# Nanobody variants against an archaeal DUF296 protein

The target was a DUF296 domain-containing protein from Archaea, possibly one domain of a longer chain. Its binding site spanned helix, strand and loop segments and mixed hydrophobic with charged side chains.

Target sequence: MMHKKEGNMVFAKFDKGEDLFESILKLLDIYGIRGGTVLSGIGMLRDFEIGYFNGKEYEKKFVERNHELVALHGSISEDEPRLHLHAGLAGPDHVIIGGHLFGGKVDPLLEITIVVSSFPMKRVYNDKTNLKELSF

Starting nanobody (VHH), numbered sequentially along the chain: QVQLQESGGGLVQAGGSLRLSCAASGRTFTAYLMAWFRQTPGKEREFVAAITGYGGKTLYADSVKGRLTISRGNAKNTVSLQMNVLKPDDTAVYYCAAQEPSSLAGYDYWGQGTQVTVSS

Computed backbone of the complex, before any changes:
Amino acid sequence: MMHKKEGNMVFAKFDKGEDLFESILKLLDIYGIRGGTVLSGIGMLRDFEIGYFNGKEYEKKFVERNHELVALHGSISEDEPRLHLHAGLAGPDHVIIGGHLFGGKVDPLLEITIVVSSFPMKRVYNDKTNLKELSF
Amino acid sequence: QVQLQESGGGLVQAGGSLRLSCAASGRTFTAYLMAWFRQTPGKEREFVAAITGYGGKTLYADSVKGRLTISRGNAKNTVSLQMNVLKPDDTAVYYCAAQEPSSLAGYDYWGQGTQVTVSS
């Protein structure tokens, strides 16, 4: 990967074969990021997993073939899970599928922008939603 | 899907040591948050320890701090719990659990458990 920080923004390019989540988490450690937003991600992902939360659990779909990453957004926290990501992904027929992103491998490239907050962000479990929610 | 299998439980005298192991099968779990929970009959599952996928950061329940050590062997897809200076109160079924890197819904996968019994 290549990366650079300018002000409160981190710009990165991930290379073919890099794991998306491991690559973002590496940036968080390099720059000491305790909270922020994945503002933008474009490129392509393969071997990706998307989900839909049905109120109790995630209904997941695994896709092996690389898709155009037309949207990648999310929040970054200091505690687990560090990353909450949603994606939109277009296949060769240009139909977009998407949802909660659980993983993916870069193929052939991915360009990402992260906005870094000056304050830490947390994940706090809420009994009413059965989810860990962003808190700061 | 990830399947988790605990091993290494058994009977041990108070003050003794035991090492639990959790083997993950299916997908590589390198990025998962891995944890140990324990349960005694008639009580709710109690958090024991967790270890992050990237960076290997650990968290312990106050009741086990300094006595129990969680570690992971990513090459073998394993997580271990080293248990030292065991007390009768540590008697429980110990469960391995895994949370996917972005899951907001808590732990996604659970093992069947392994019995630990600490005699006085």
């Amino acid at each position: 990967m290549m990366h650079k920080k300018e002000g409160n923004m981190v710009f990165a390019k991930f290379d073919k074969g890099e794991d998306l989540f491991e690559s973002i988490l590496k940036l968080l450690d390099i720059y000491g990021i305790r909270g922020g937003t994945v503002l933008s991600g474009i490129g392509m992902l393969r071997d990706f997993e998307i989900g839909y939360f049905n109120g109790k659990e995630y209904e997941k779909k695994f896709v092996e073939r690389n898709h155009e990453l037309v949207a990648l957004h999310g929040s970054i926290s200091e505690d687990e899970p560090r990353l909450h990501l949603h994606a939109g992904l277009a296949g060769p027929d240009h139909v977009i599928i998407g949802g909660h992103l659980f993983g993916g491998k870069v193929d052939p490239l991915l360009e990402i922008t992260i906005v870094v907050s000056s304050f830490p962000m947390k994940r706090v479990y809420n009994d009413k939603t059965n989810l860990k929610e962003l808190s700061f | 899907q990830v399947q988790l299998q605990e091993s290494g439980g058994g009977l041990v005298q108070a003050g003794g040591s035991l090492r639990l192991s959790c083997a993950a099968s299916g997908r590589t779990f390198t990025a998962y948050l891995m944890a140990w929970f324990r349960q005694t009959p008639g009580k709710e599952r109690e958090f024991v320890a967790a270890i992050t996928g990237y960076g290997g950061k650990t968290l312990y329940a106050d009741s086990v701090k300094g006595r129990l050590t969680i570690s992971r062997g990513n090459a073998k897809n394993t997580v271990s719990l080293q248990m030292n200076v065991l007390k009768p109160d540590d008697t429980a079924v110990y469960y391995c659990a895994a949370q996917e890197p972005s899951s907001l819904a808590g732990y996604d996968y659970w093992g069947q458990g392994t019995q630990v019994t600490v005699s006085s």

All structures and binding effects were computed, not measured. Each variant was compared with the parent sequence, meaning the best design up to that point, and every change refers to the binder.

## E100T, S103G and L104I

With E100T, S103G and L104I together in CDR3, the binder was predicted to outbind the starting sequence. E100 had formed a salt bridge with target K60 but lay near target E49. T100 shed both charge interactions and met the target's F21 and F102. G103 only grazed the target, while I104 retained contact with target H84, H100 and L131 and a backbone hydrogen bond to K132. Relief of repulsion may have helped, although no change was isolated. All three were carried forward.

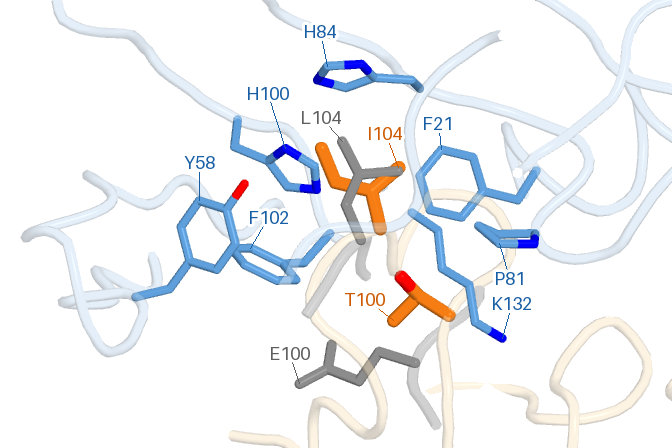
L104I and E100T near target F21, H84, H100 and F102, with old side chains gray, new ones orange and target residues blue. Here and below, any dashes link polar atoms that lie close in one sampled model; the text counts only contacts that most of the models share.

## T100I, S102T and D108S

When introduced into CDR3, T100I, S102T and D108S severely impaired predicted binding. No reliable pose emerged, so the cause could not be assigned. In the parent sequence, T100 had touched target F21 and F102, S102 had hydrogen-bonded to target L85, H100 and L101, and D108 had made a backbone hydrogen bond to target K60.

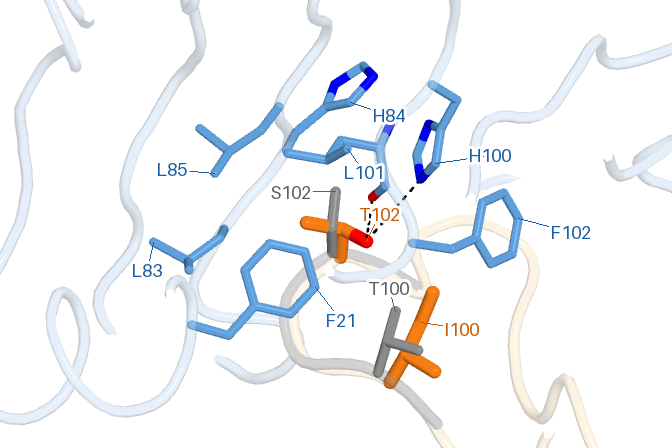
S102T and T100I with target F21, H100, L101 and F102.

## T52V and G103R

T52V in CDR2 with G103R in CDR3 seemed to hurt modelled binding. V52 met target E80, where threonine had made no lasting contact. R103 reached the target's Y58 and F102 but brought its positive charge near K60, a possible source of repulsion. Binder Q1 and R27 also lost contacts, and the pair was dropped.

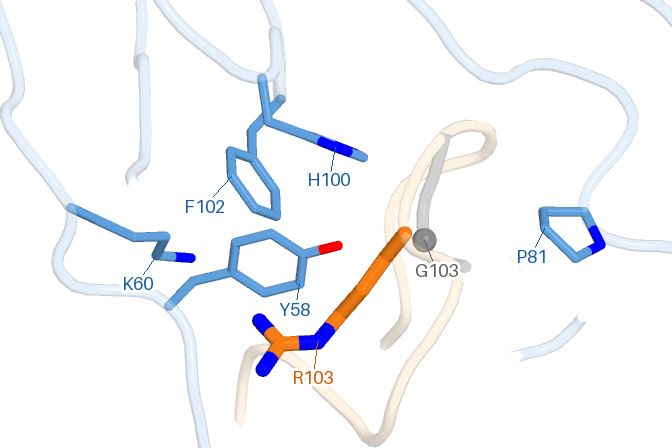
G103R with target Y58, K60 and F102.

## S102W

Carrying S102W, the binder was expected to fall far short of the parent sequence, and it could not be placed reliably. This CDR3 serine had rested against target F21 within a hydrogen-bond network involving L85, H100 and L101. Tryptophan was probably too large for that enclosed space.

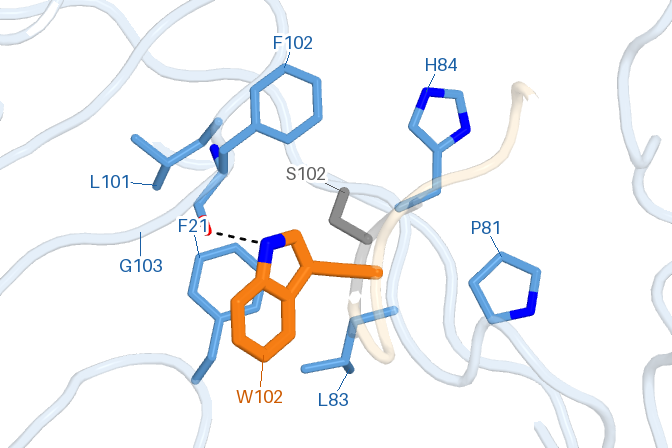
S102W with target F21, L83, H84 and L101.

## I104V

I104V had essentially no effect on predicted binding and was not retained. The shorter CDR3 side chain lost contact with target H100 and L131 but kept H84 and the backbone bond to K132. A smaller aliphatic residue apparently sufficed.

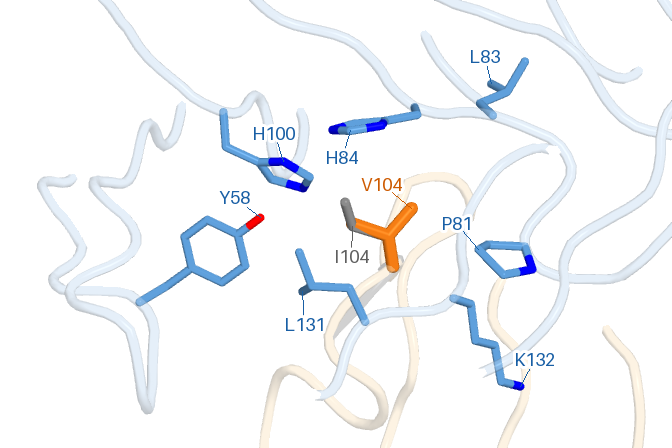
I104V with target H84, H100, L131 and K132.

## Y54N and I104S

Y54N with I104S appeared to weaken computed binding, and neither was kept. In CDR2, N54 lost the tyrosine's hydrogen bond to target D29. S104 gave up the isoleucine's hydrophobic contacts and its backbone bond to target K132, while binder P101 loosened from target R82 and L83. A small polar residue may have anchored CDR3 poorly, though either change could have contributed.

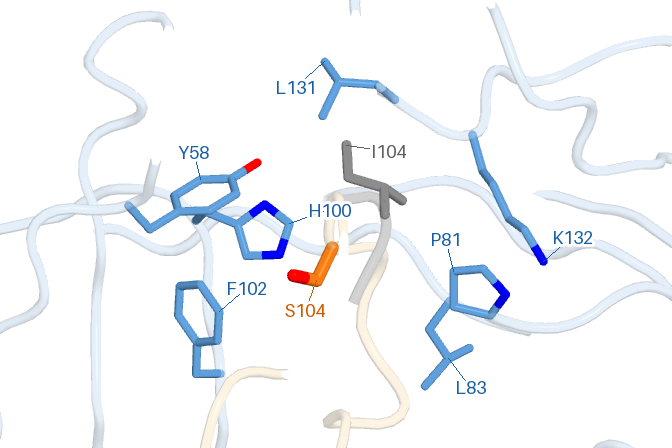
I104S with target Y58, P81, L131 and K132.

## Y54F, S102T and I104L

With Y54F, S102T and I104L, the binder was predicted to track the parent sequence closely, and the parent stayed. F54 exchanged target D29 for L25. T102 kept hydrogen bonds to target H100 and L101, and L104 preserved contact with target H84 and the bond to K132. These conservative changes suggested that S102T alone did not explain the earlier loss with T100I and D108S.

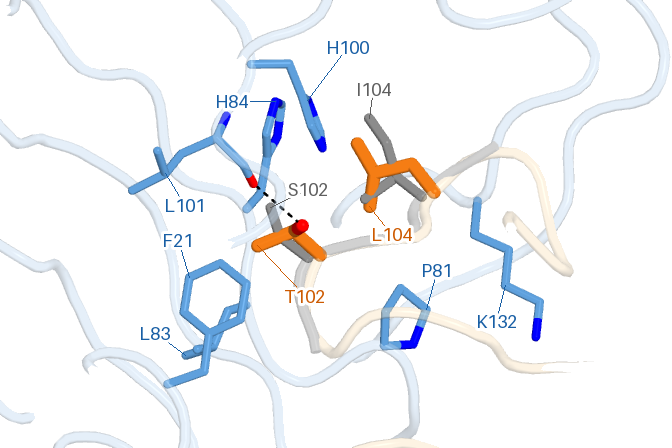
S102T and I104L with target F21, H84, H100 and K132.

## S102N and Y109F

S102N and Y109F, both in CDR3, left predicted binding about the same and were not adopted. N102 maintained the serine's hydrogen bonds and added another to the backbone of target H84, consistent with a site suited to compact polar residues. F109 lost the hydroxyl bond to target E49, but its ring lay against the target's E49, K60 and F102.

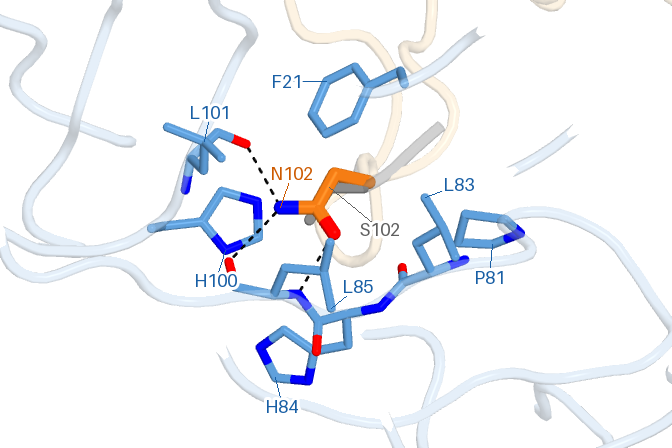
S102N with target H84, L85, H100 and L101.

## R27K and I104R

R27K with I104R seemed to hurt modelled binding badly, and the pair was discarded. In CDR1, lysine lost the arginine's hydrogen bond to the backbone of target D47. R104 lay against target Y58 and L131, without the H84 contact or the K132 bond. A long, charged side chain plausibly fitted this spot poorly, but the two effects were not separated.

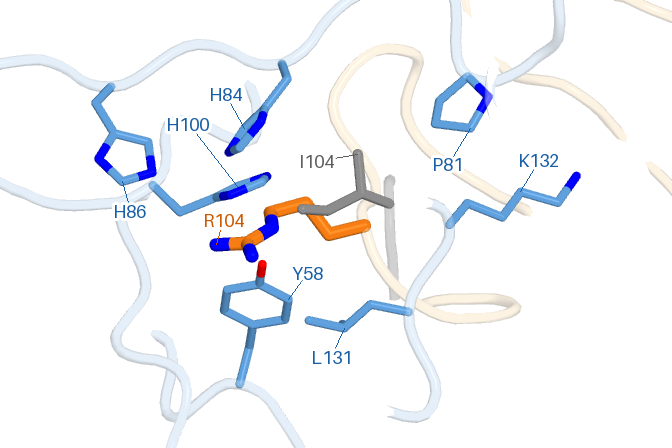
I104R with target Y58, H84, L131 and K132.

## A31G and Y54H

With A31G in CDR1 and Y54H in CDR2, the binder was expected to outperform the parent sequence. G31 lost the alanine's contact with target E22. H54 gave up the hydrogen bond to target D29 and only brushed D29 and E80. The contacts did not explain the gain. Both changes were carried forward.

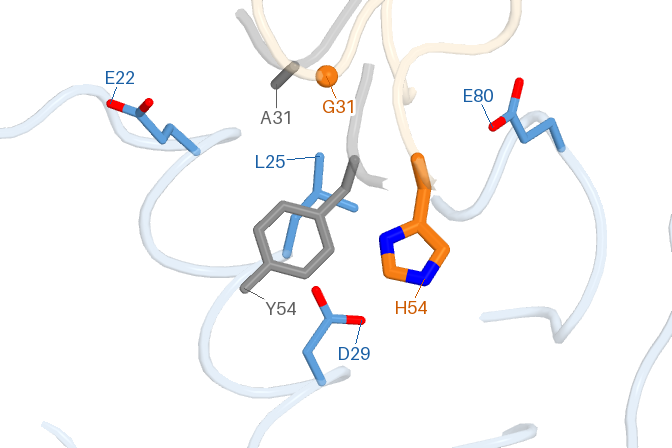
Y54H and A31G with target E22, L25, D29 and E80.

## Y109R

Y109R impaired predicted binding and was set aside. The tyrosine had lain against target E49 and K60, hydrogen-bonding to the former. Arginine formed a salt bridge with E49 but also approached K60. Repulsion and loss of the ring probably outweighed the new pairing.

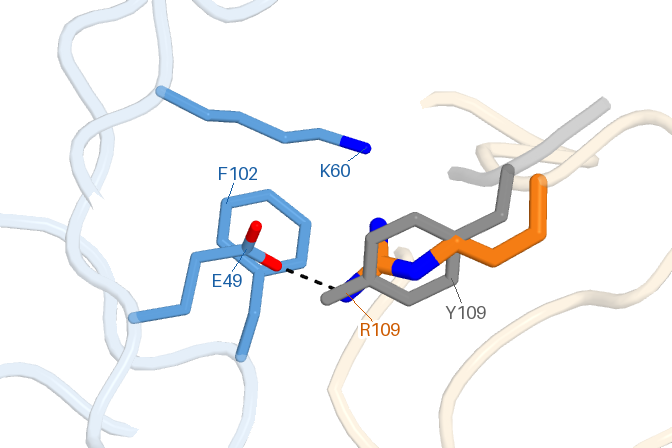
Y109R with target E49, K60 and F102.

## P101V and I104T

P101V with I104T appeared to damage computed binding severely, leaving no dependable pose. In CDR3, P101 had nestled against target F21, L25 and L83, with backbone bonds to R82 and L83. I104 had met the target's H84 and H100. Loss of proline's rigidity or of hydrophobic surface at position 104 could have been responsible, and the parent sequence was kept.

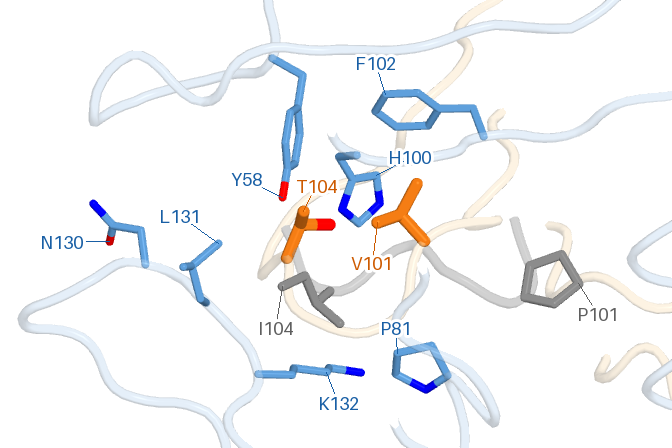
P101V and I104T, with the variant laid onto the earlier design's pose, near target P81, H100, L131 and K132.

## Y109E

With Y109E, the binder was predicted to underperform the parent sequence by a wide margin. Glutamate mirrored arginine, pairing with target K60 while sitting near the like-charged E49. Either charge thus met an unfavorable neighbor, which may explain why the neutral rings of tyrosine and phenylalanine fared better.

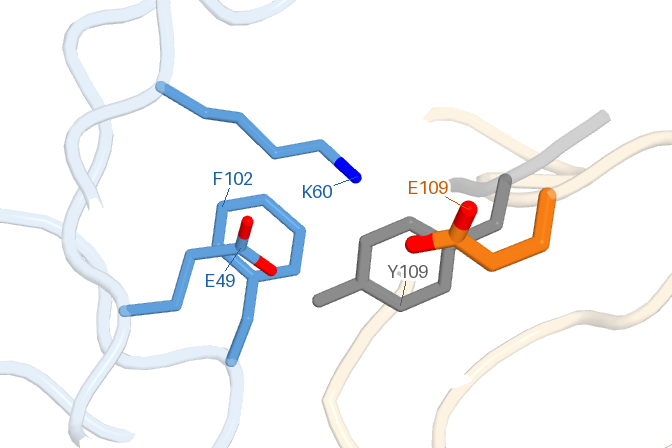
Y109E with target E49, K60 and F102.

## L33A

L33A improved predicted binding and was carried forward. Both leucine and alanine at this CDR1 position made only marginal contact with target E80. Elsewhere, binder T100 regained target F21 and I104 gained target P81. The benefit was probably indirect, perhaps because the smaller side chain let CDR3 settle more closely.

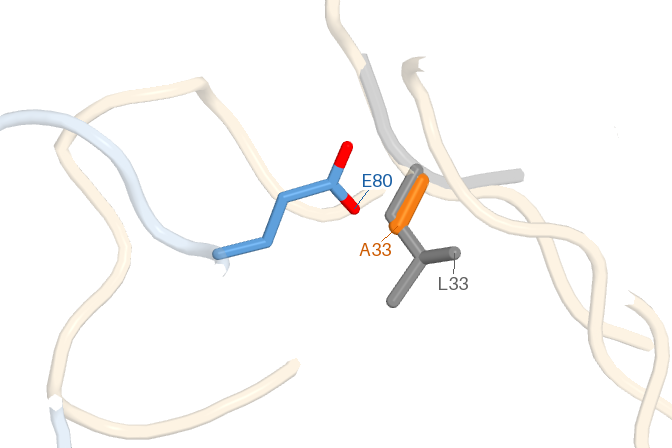
L33A with target E80.

## H54Y and G103L

H54Y with G103L seemed strongly detrimental to modelled binding, and neither was retained. The pose shifted, and Y54 met target L25 in place of the histidine's backbone bond to E80. L103 took over the contacts with target H84 and K132 previously made by I104, which moved to target F53. Leucine may have pushed CDR3 out of register, although its effect was not isolated.

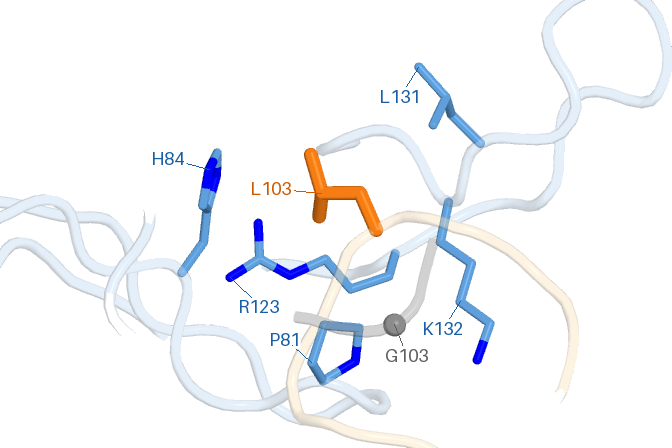
G103L, with the old binder laid onto the new pose, near target P81, H84, L131 and K132.

## I104Y

Carrying I104Y, the binder was expected to bind less well than the parent sequence, which was kept. Tyrosine touched target Y58 and L131 but lost P81, H84 and the backbone bond to K132. The pattern resembled that of arginine, suggesting that large side chains could not occupy the isoleucine's place.

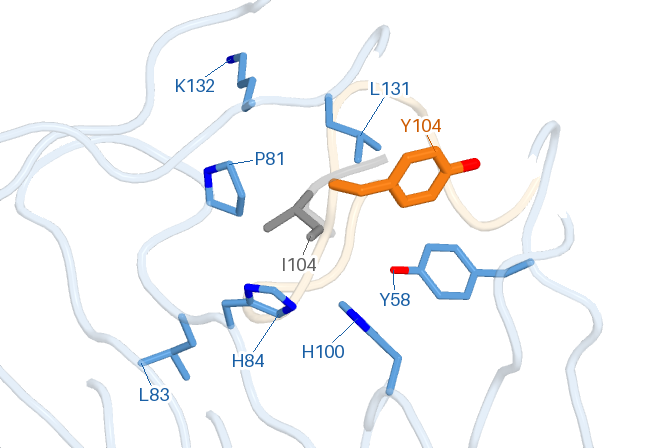
I104Y with target Y58, P81, H84 and K132.

## G53R

G53R sharply reduced predicted binding and was rejected. The CDR2 arginine touched target L25 and formed a salt bridge with E80, but it also lay near target R82. The backbone bonds from binder positions 53 and 54 to E80 both disappeared. Glycine probably allowed a close approach that arginine prevented.

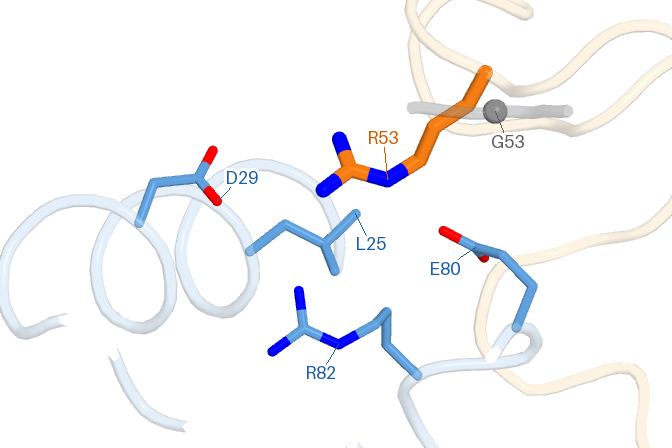
G53R with target L25, E80 and R82.

## P101D

P101D appeared highly damaging to computed binding, gave no trustworthy pose and was not kept. The proline had sat among target F21, L25 and L83. Aspartate would have placed a charge in that hydrophobic patch and removed the ring that probably positioned the backbone for bonding to target R82 and L83.

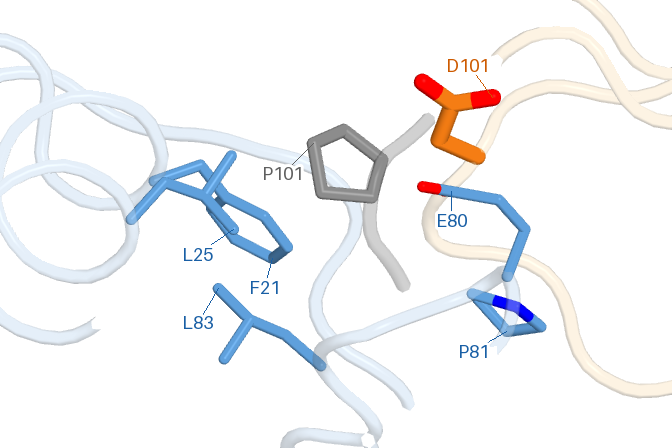
P101D with target F21, L25 and L83.

## Final design and target preferences

The best design combined A31G, L33A, Y54H, E100T, S103G and L104I. It had a confidently modelled interface and was predicted to bind far better than the starting nanobody.

Final sequence: QVQLQESGGGLVQAGGSLRLSCAASGRTFTGYAMAWFRQTPGKEREFVAAITGHGGKTLYADSVKGRLTISRGNAKNTVSLQMNVLKPDDTAVYYCAAQTPSGIAGYDYWGQGTQVTVSS

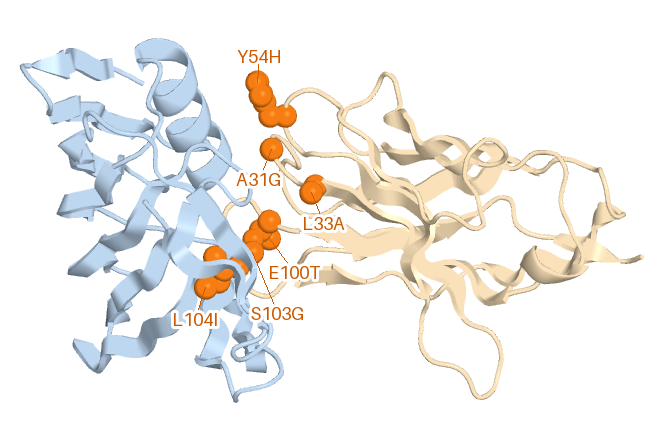
The whole final complex, with the target pale blue, the binder pale orange and side chains that differ from the start as orange spheres.

The predictions favored an interface carried by CDR3. Binder position 101 suited proline against target F21, L25 and L83. Position 102 called for a compact polar residue able to hydrogen-bond to target H100 and L101. Position 104 preferred a medium aliphatic side chain beside target H84, with its backbone bonded to K132, and position 109 a neutral aromatic ring beside target E49 and K60. T100 and G103 belonged to the best design, though neither was tested alone.

Outside CDR3, the models favored alanine at binder position 33, glycine at 53 for a close approach to target E80, and G31 and H54 as a pair. Binder R27 supplied hydrogen bonds to the target backbone. The predictions argued against bulk at positions 53, 102 and 104, and probably 103, and against charge at 101 or 109. New salt bridges brought no predicted benefit where the same side chain also approached a like charge.